Mutating a minibinder against release factor glutamine methyltransferase

The target is release factor glutamine methyltransferase from Actinomycetes.

Target sequence: MTEHIEFGPAPGSLDIAFDDRVLRPREWTAAQSAWAADLMATTPGGTVLELCAGAGHIGLLAVAANGRRLVCVDASPVACDYARVNAVANGLAERVEVRESRLEEALADDERFPVVIADPPWVPREQTTRYPQDPLTAIDGGDDGLDVARACLEVIDRHLAPGGSAVLQVGTRAQTDLLREEPCVAEGRLAMVEVRQHVRGVLARIDRA

Starting binder sequence: SEHEEFVEFEEYSIEKAEEYLGPENEEKVKKLVEKILDEAYKLRKEKGLTYEELYKKLPELIEELANQ

Co-folded model of the target and the binder:
Amino acid sequence: MTEHIEFGPAPGSLDIAFDDRVLRPREWTAAQSAWAADLMATTPGGTVLELCAGAGHIGLLAVAANGRRLVCVDASPVACDYARVNAVANGLAERVEVRESRLEEALADDERFPVVIADPPWVPREQTTRYPQDPLTAIDGGDDGLDVARACLEVIDRHLAPGGSAVLQVGTRAQTDLLREEPCVAEGRLAMVEVRQHVRGVLARIDRA
Amino acid sequence: SEHEEFVEFEEYSIEKAEEYLGPENEEKVKKLVEKILDEAYKLRKEKGLTYEELYKKLPELIEELANQ
Repeated sequence: MTEHIEFGPAPGSLDIAFDDRVLRPREWTAAQSAWAADLMATTPGGTVLELCAGAGHIGLLAVAANGRRLVCVDASPVACDYARVNAVANGLAERVEVRESRLEEALADDERFPVVIADPPWVPREQTTRYPQDPLTAIDGGDDGLDVARACLEVIDRHLAPGGSAVLQVGTRAQTDLLREEPCVAEGRLAMVEVRQHVRGVLARIDRA
Repeated sequence: SEHEEFVEFEEYSIEKAEEYLGPENEEKVKKLVEKILDEAYKLRKEKGLTYEELYKKLPELIEELANQ
């Protein structure tokens, strides 16, 4: 059964459709949209990329008021259908491209994006039973919760434009500490420059170094 | 696991912040909990506090952080 929520603060909130086959939009993730939108004011112009877009709500809200174009990537056909429906319903369809693809295959080698938004599954596998309302594929991030987040970092490493910034969501600050050990960060190609603690999640800003 | 212990502490902190501020003050509760979780992380990482010690310290943290 299709459900609807009002996502983001009024005025300018979006009507987002979804069902139980996709990750339910969480109200707090509007903070990820807001941070990405703030970064667009100081990064180069260009298309915004959203990885693991789900119903598209975070990316759609991030570009709604500023006119940027958006590419959404998700491997789920159902999620991609909702992202397209939600782009149409909120008047954004002409600026939004949805790519149904695995992360590793979604982008041409020469594509670059000044802003990247990512909300990968981040629940450690043994903890996924705490969230029966969410589809397993939307939450299961492997043993430490970071299998998909690491794949997102690899995409960011290859595709984040010079002067660009990414906002990556994970569950805990301990998870951000583990991500600092990934080669692209540890070797200085990317810099995790700020981490913001929210209720039920953490946002990390990652810059091209 | 660290993830599990943190999630349990977060849920408890939400409950105690709501008791302190009143659950109708949702935005203030969210902001207080965010401050609590930031401080708890620092205390664990920099001072080595156990979760048992964090639970014990929580009333003091709430009082201090709510009144900043």

All structures and binding effects here are computed, not measured.

Round 1 makes E2→F and E11→Q in the binder's first helix. E2 grazes target A174, and E11 has no steady partner. Modeling suggests that the binder loses much of its affinity. The variant cannot be placed reliably, so contacts offer no explanation, and the starting design remains the parent.

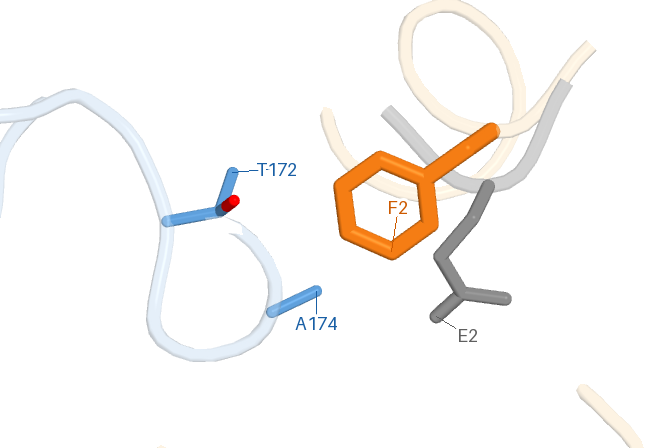
E2→F near target T172 and A174, overlaid on the parent's pose, with the old side chain gray, the new one orange and target residues blue. Throughout, dashed lines are the polar contacts of just the one model drawn; the text goes by what most predictions agree on, which may be fewer bonds.

Round 2 makes K30→A and E34→D in the second helix, where K30 rests on target V199 and E34 on target H198. Bearing these mutations, the binder is predicted to bind less strongly. It sits differently, with A30 against target Q197 and V199 and D34 salt-bridged to target R200. The shorter side chains may fit the original pose poorly, and neither is kept.

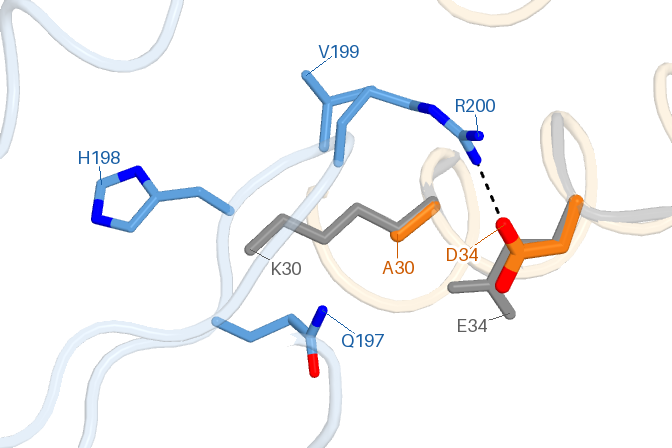
K30→A and E34→D with target Q197, H198, V199 and R200, the parent overlaid on the variant's pose.

Round 3 makes E4→K and E10→T in the first helix. E4 lies against target Q127, while E10 contacts target R200 and hydrogen-bonds to its backbone. If you make both mutations, predicted binding goes up, and this becomes the parent. K4 only brushes target Q127 and R130, and T10 only brushes target V199, so the contacts don't explain the gain.

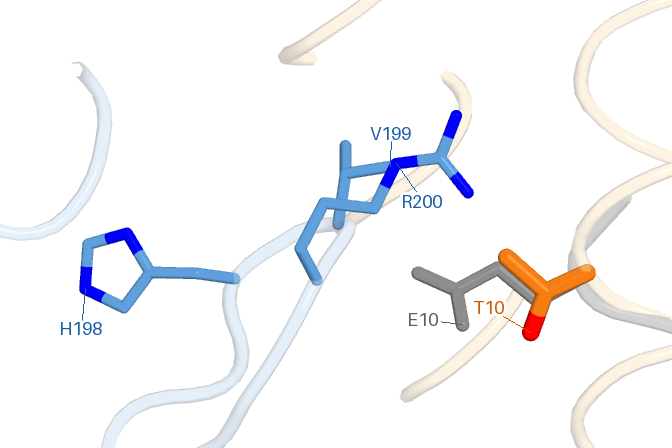
E10→T with target H198, V199 and R200.

Round 4 makes I14→V and K30→L, one on each helix. In the parent, I14 sits against target V199 and K30 just reaches it. The predicted direction for binding is downward. L30 now leans on V199 while V14 hardly meets it, and binder E11 moves its salt bridge from target R200 to R130. The leucine may not make up for the carbon lost at position 14, and the parent stands.

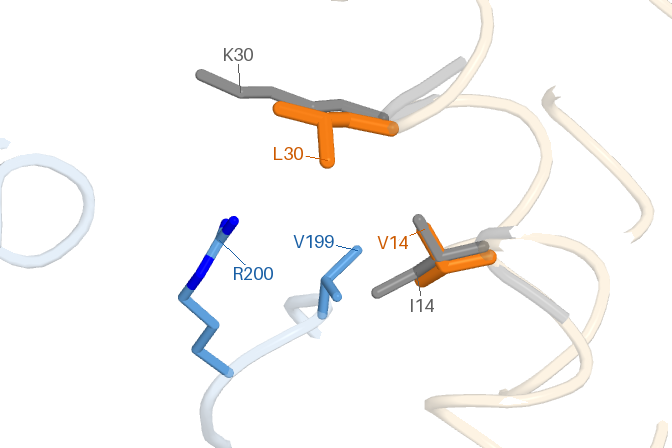
I14→V and K30→L with target V199 and R200.

Round 5 makes K4→H and L37→Y. K4 skims target Q127 and R130, and L37, on the second helix, rests against target Q197. Modeling suggests a large loss of affinity, with no dependable pose. Tyrosine may be too bulky for the leucine's place, though the mutations aren't tested separately.

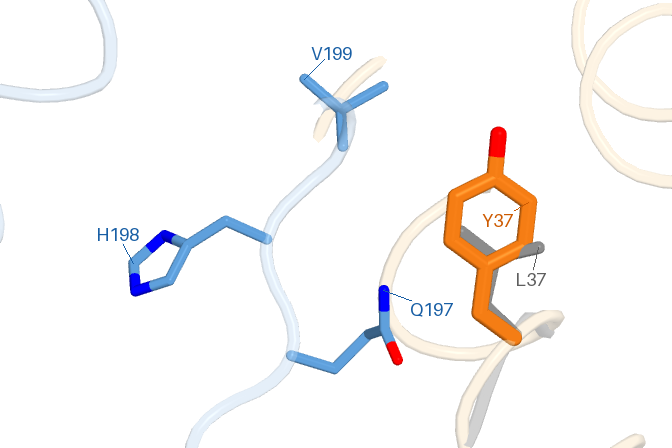
L37→Y with target Q197, H198 and V199.

Round 6 makes F6→H alone, at a first-helix position lying against T172 in a target loop. With this mutation, the binder is predicted to bind much more strongly, and it becomes the parent. H6 keeps the T172 contact, and binder H3 gains a hydrogen bond to target Y131. A smaller, polar ring probably suits the threonine's surroundings better and may let the helix settle.

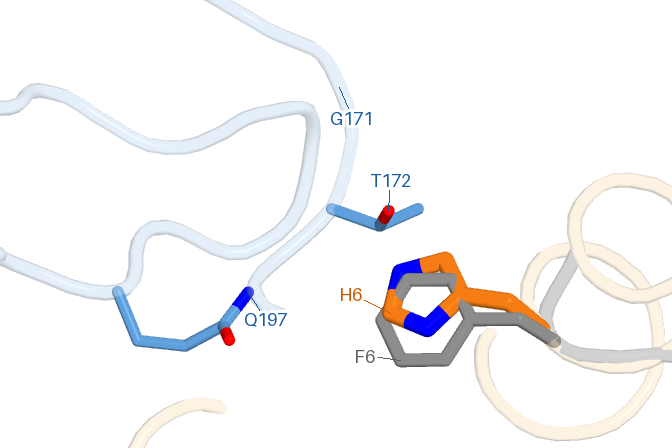
F6→H with target G171, T172 and Q197.

Round 7 makes H3→S and E8→Q. Besides its bond to target Y131, H3 nestles against target W122, P124 and Q127, while E8 grazes target R130. Make these two and predicted binding goes far down, leaving no reliable pose. The likelier cause is position 3, since serine cannot cover that aromatic and proline surface as a ring does.

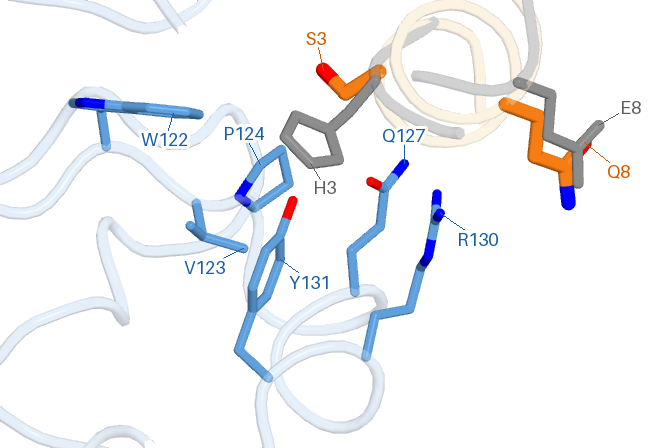
H3→S and E8→Q with target W122, P124, Q127, R130 and Y131.

Round 8 makes K4→T and V7→I. Both old residues make only glancing contact, K4 with target Q127 and R130, and V7 with target R130 and Y131. The computed direction for binding is downward. T4 gains a hydrogen bond to Q127 and I7 stays as peripheral as the valine, so the contacts leave the loss unexplained. Both mutations are dropped.

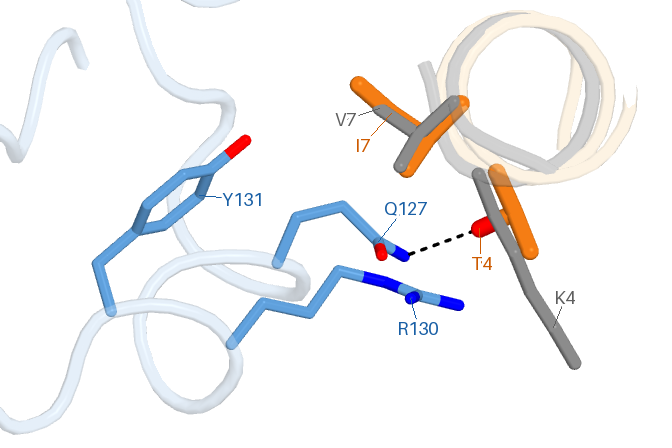
K4→T and V7→I with target Q127, R130 and Y131.

Round 9 makes D38→R and Y41→D in the second helix. D38 salt-bridges to target R173 and touches target Q197, while Y41 lies along R173 and hydrogen-bonds to target D177. Modeling suggests that affinity falls sharply, and no trustworthy pose emerges. Repulsion is a plausible reason, as the parent's pose would put arginine beside R173 and aspartate near D177.

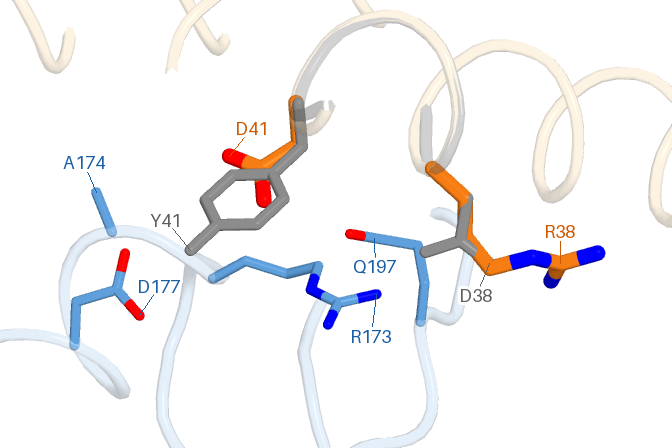
D38→R and Y41→D overlaid on the parent's pose, with target R173, A174, D177 and Q197.

Round 10 makes E34→R and K45→Q on the same helix. E34 contacts target H198, and K45 forms a salt bridge with target D177. Carrying this pair, the binder is predicted to bind far less strongly and cannot be confidently placed. Glutamine lacks the charge for that bridge, and arginine may fit badly by H198, so either could be responsible.

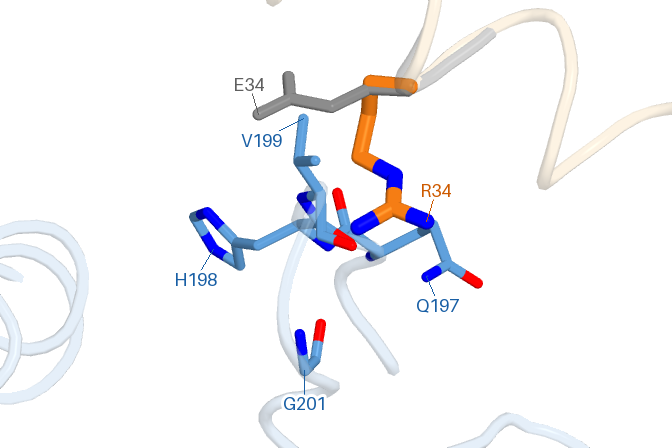
E34→R overlaid on the parent's pose, with target Q197, H198 and V199.

Round 11 makes L37→G and D38→I. Both old residues touch Q197 on a target strand, and D38 also pairs with target R173. If you make these mutations, predicted binding drops steeply, with no clear pose. Glycine removes a packing side chain and tends to destabilize helices, while isoleucine cannot form a salt bridge. Both may contribute.

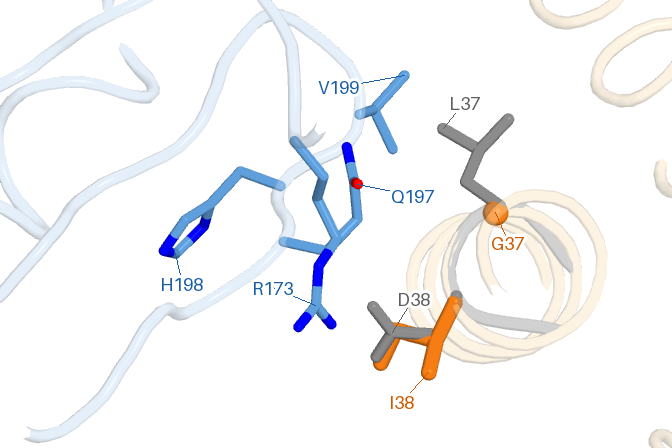
L37→G and D38→I overlaid on the parent's pose, with target R173, Q197, H198 and V199.

Round 12 makes H3→W and H6→E. H3 contacts target W122, P124, Q127 and Y131, and H6 rests on target T172. The predicted direction for binding is upward, and this becomes the parent. W3 gives up the hydrogen bond to Y131 but touches all of the histidine's partners, plus target V123, R130, T172 and Q175. E6 lies against target T172 and R173 and hydrogen-bonds to the backbone of target R173 and A174.

The indole probably fills the site more completely, and the carboxylate appears to cap the start of a target helix, where backbone NH groups lack partners. Elsewhere, binder E11 switches from target R200 to R130, binder K30 settles on target V199, and binder D38 leaves target Q197. This round alone cannot divide the credit.

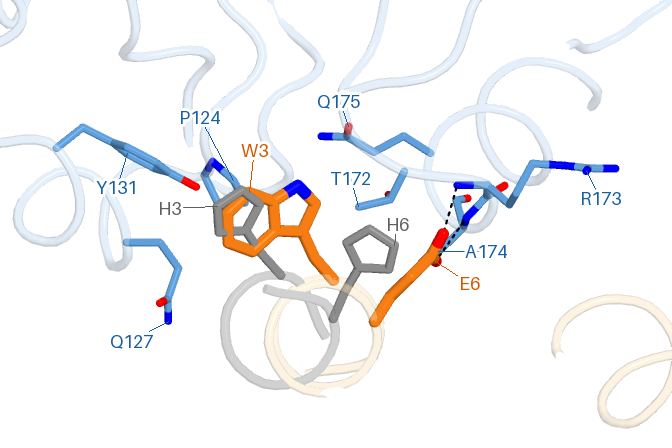
H3→W and H6→E with target P124, Q127, Y131, T172, R173, A174 and Q175.

Round 13 makes E6→I alone, replacing the glutamate bonded to the backbone of target R173 and A174. Modeling suggests that the binder loses affinity, so E6 stays. I6 still touches target T172, but the hydrogen bonds are gone. Binder W3 trades target R130 for G171, binder E11 returns to target R200, and binder K30 lifts off target V199. As with phenylalanine earlier, a nonpolar side chain seems to leave this site's polar groups unsatisfied.

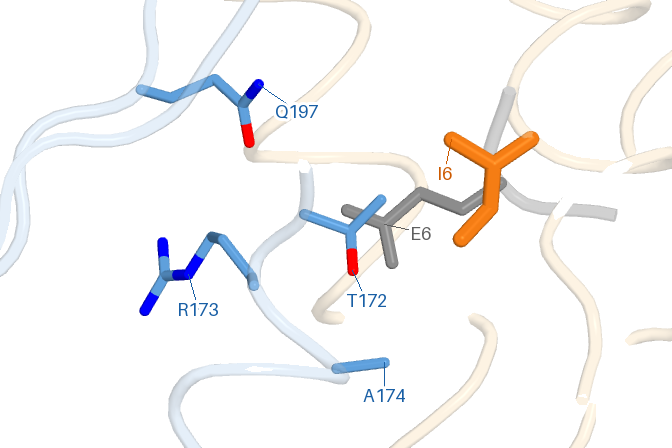
E6→I with target T172, R173, A174 and Q197.

Round 14 makes E6→D and E34→D, shortening the glutamates that meet the target's R173 and A174 backbone and its H198, respectively. Bearing both, the binder is expected to bind much less strongly, and it has no reliable pose. Charge is unchanged, so reach or aspartate's lower helix propensity probably matters. E34→D also appears in the weaker variant of round 2, so position 6 cannot take all the blame.

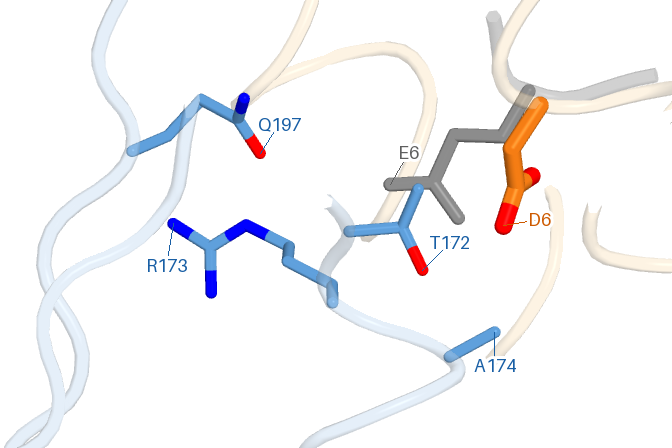
E6→D with target T172, R173, A174 and Q197.

Round 15 makes E6→I and V7→K. E6 holds its bonds to the target backbone, and V7 lightly touches target R130, Y131 and T172. Make both and computed binding goes far down. I6 keeps only T172, and K7 skims target R130, Y131, G171 and R200. Binder E8 and E11 lose their salt bridges to R130, and binder W3 loses target Q175. The drop exceeds that for E6→I alone, suggesting that lysine is unwelcome near these arginines.

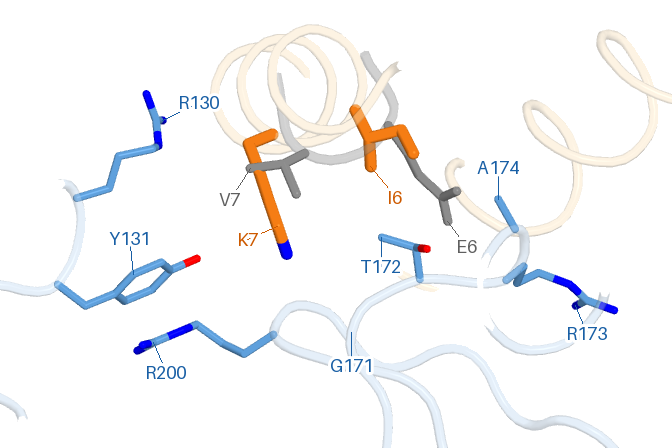
E6→I and V7→K with target R130, Y131, T172, R173, A174 and R200.

Round 16 makes E11→K and K30→T. E11 salt-bridges to target R130, and K30 leans on target V199. The predicted direction for binding is steeply downward. K11 places a positive charge close to R130, and T30 scarcely reaches V199. Turning attraction into repulsion is probably the main cost, though the lost packing may add to it.

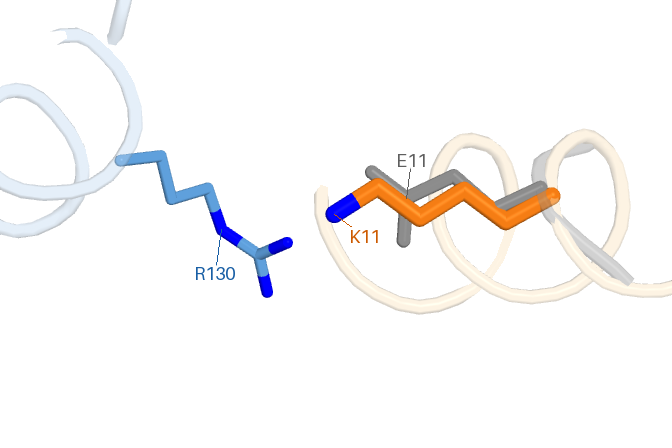
E11→K with target R130.

Round 17 makes L37→E and D38→R, where L37 rests on target Q197 and D38 pairs with target R173. Modeling suggests a large loss of affinity, and the binder cannot be placed with confidence. As in round 9, arginine at 38 likely repels R173, and here a charged residue also replaces a hydrophobic contact.

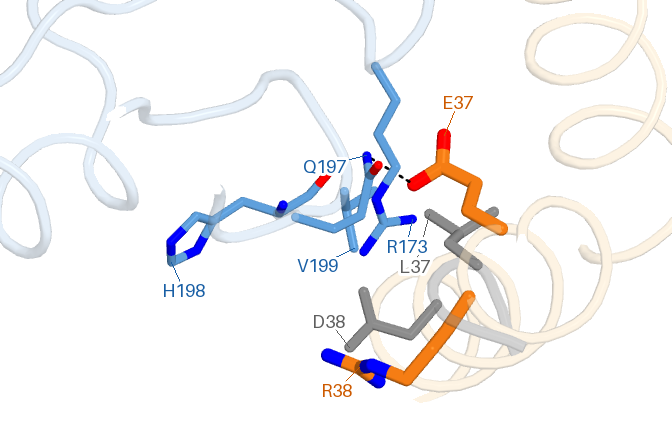
L37→E and D38→R with target R173, Q197, H198 and V199.

The best design overall comes from round 12 and differs from the start by H3→W, E4→K, F6→E and E10→T. It is predicted to bind far better than the start, with a confidently modeled interface.

Final binder sequence: SEWKEEVEFTEYSIEKAEEYLGPENEEKVKKLVEKILDEAYKLRKEKGLTYEELYKKLPELIEELANQ

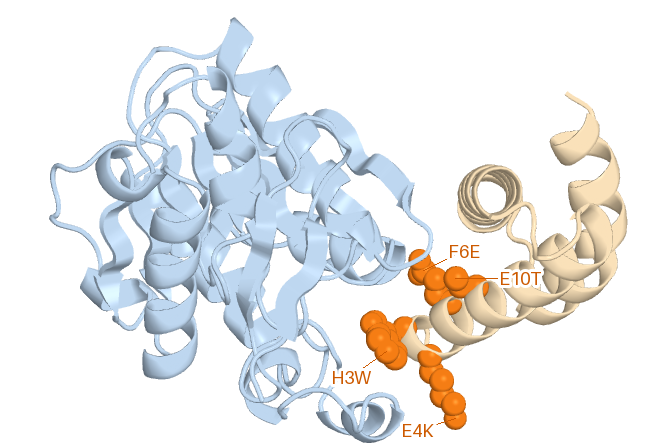
The final complex, with the target pale blue, the binder pale orange and side chains that differ from the start as orange spheres.

On the binder's first helix, the predictions favor a large aromatic at position 3, covering the target surface around W122, P124 and Y131, and glutamate at 6, reaching the backbone of target R173 and A174. Acids at 8 and 11 pair with target R130. K4 and T10 are favored together, for no evident structural reason. Binder I14, K30 and V33 gather around target V199.

On the second helix, the predictions favor keeping E34 against target H198, L37 against target Q197, D38 paired with target R173, and Y41 and K45 engaging target D177. Most of this evidence comes from paired mutations, but it argues against positive charge at binder positions 7, 11, 34 and 38, nonpolar residues at 6, shorter side chains at 3, 6, 14 and 34, and replacing the leucine at 37 with something bulky, tiny or charged.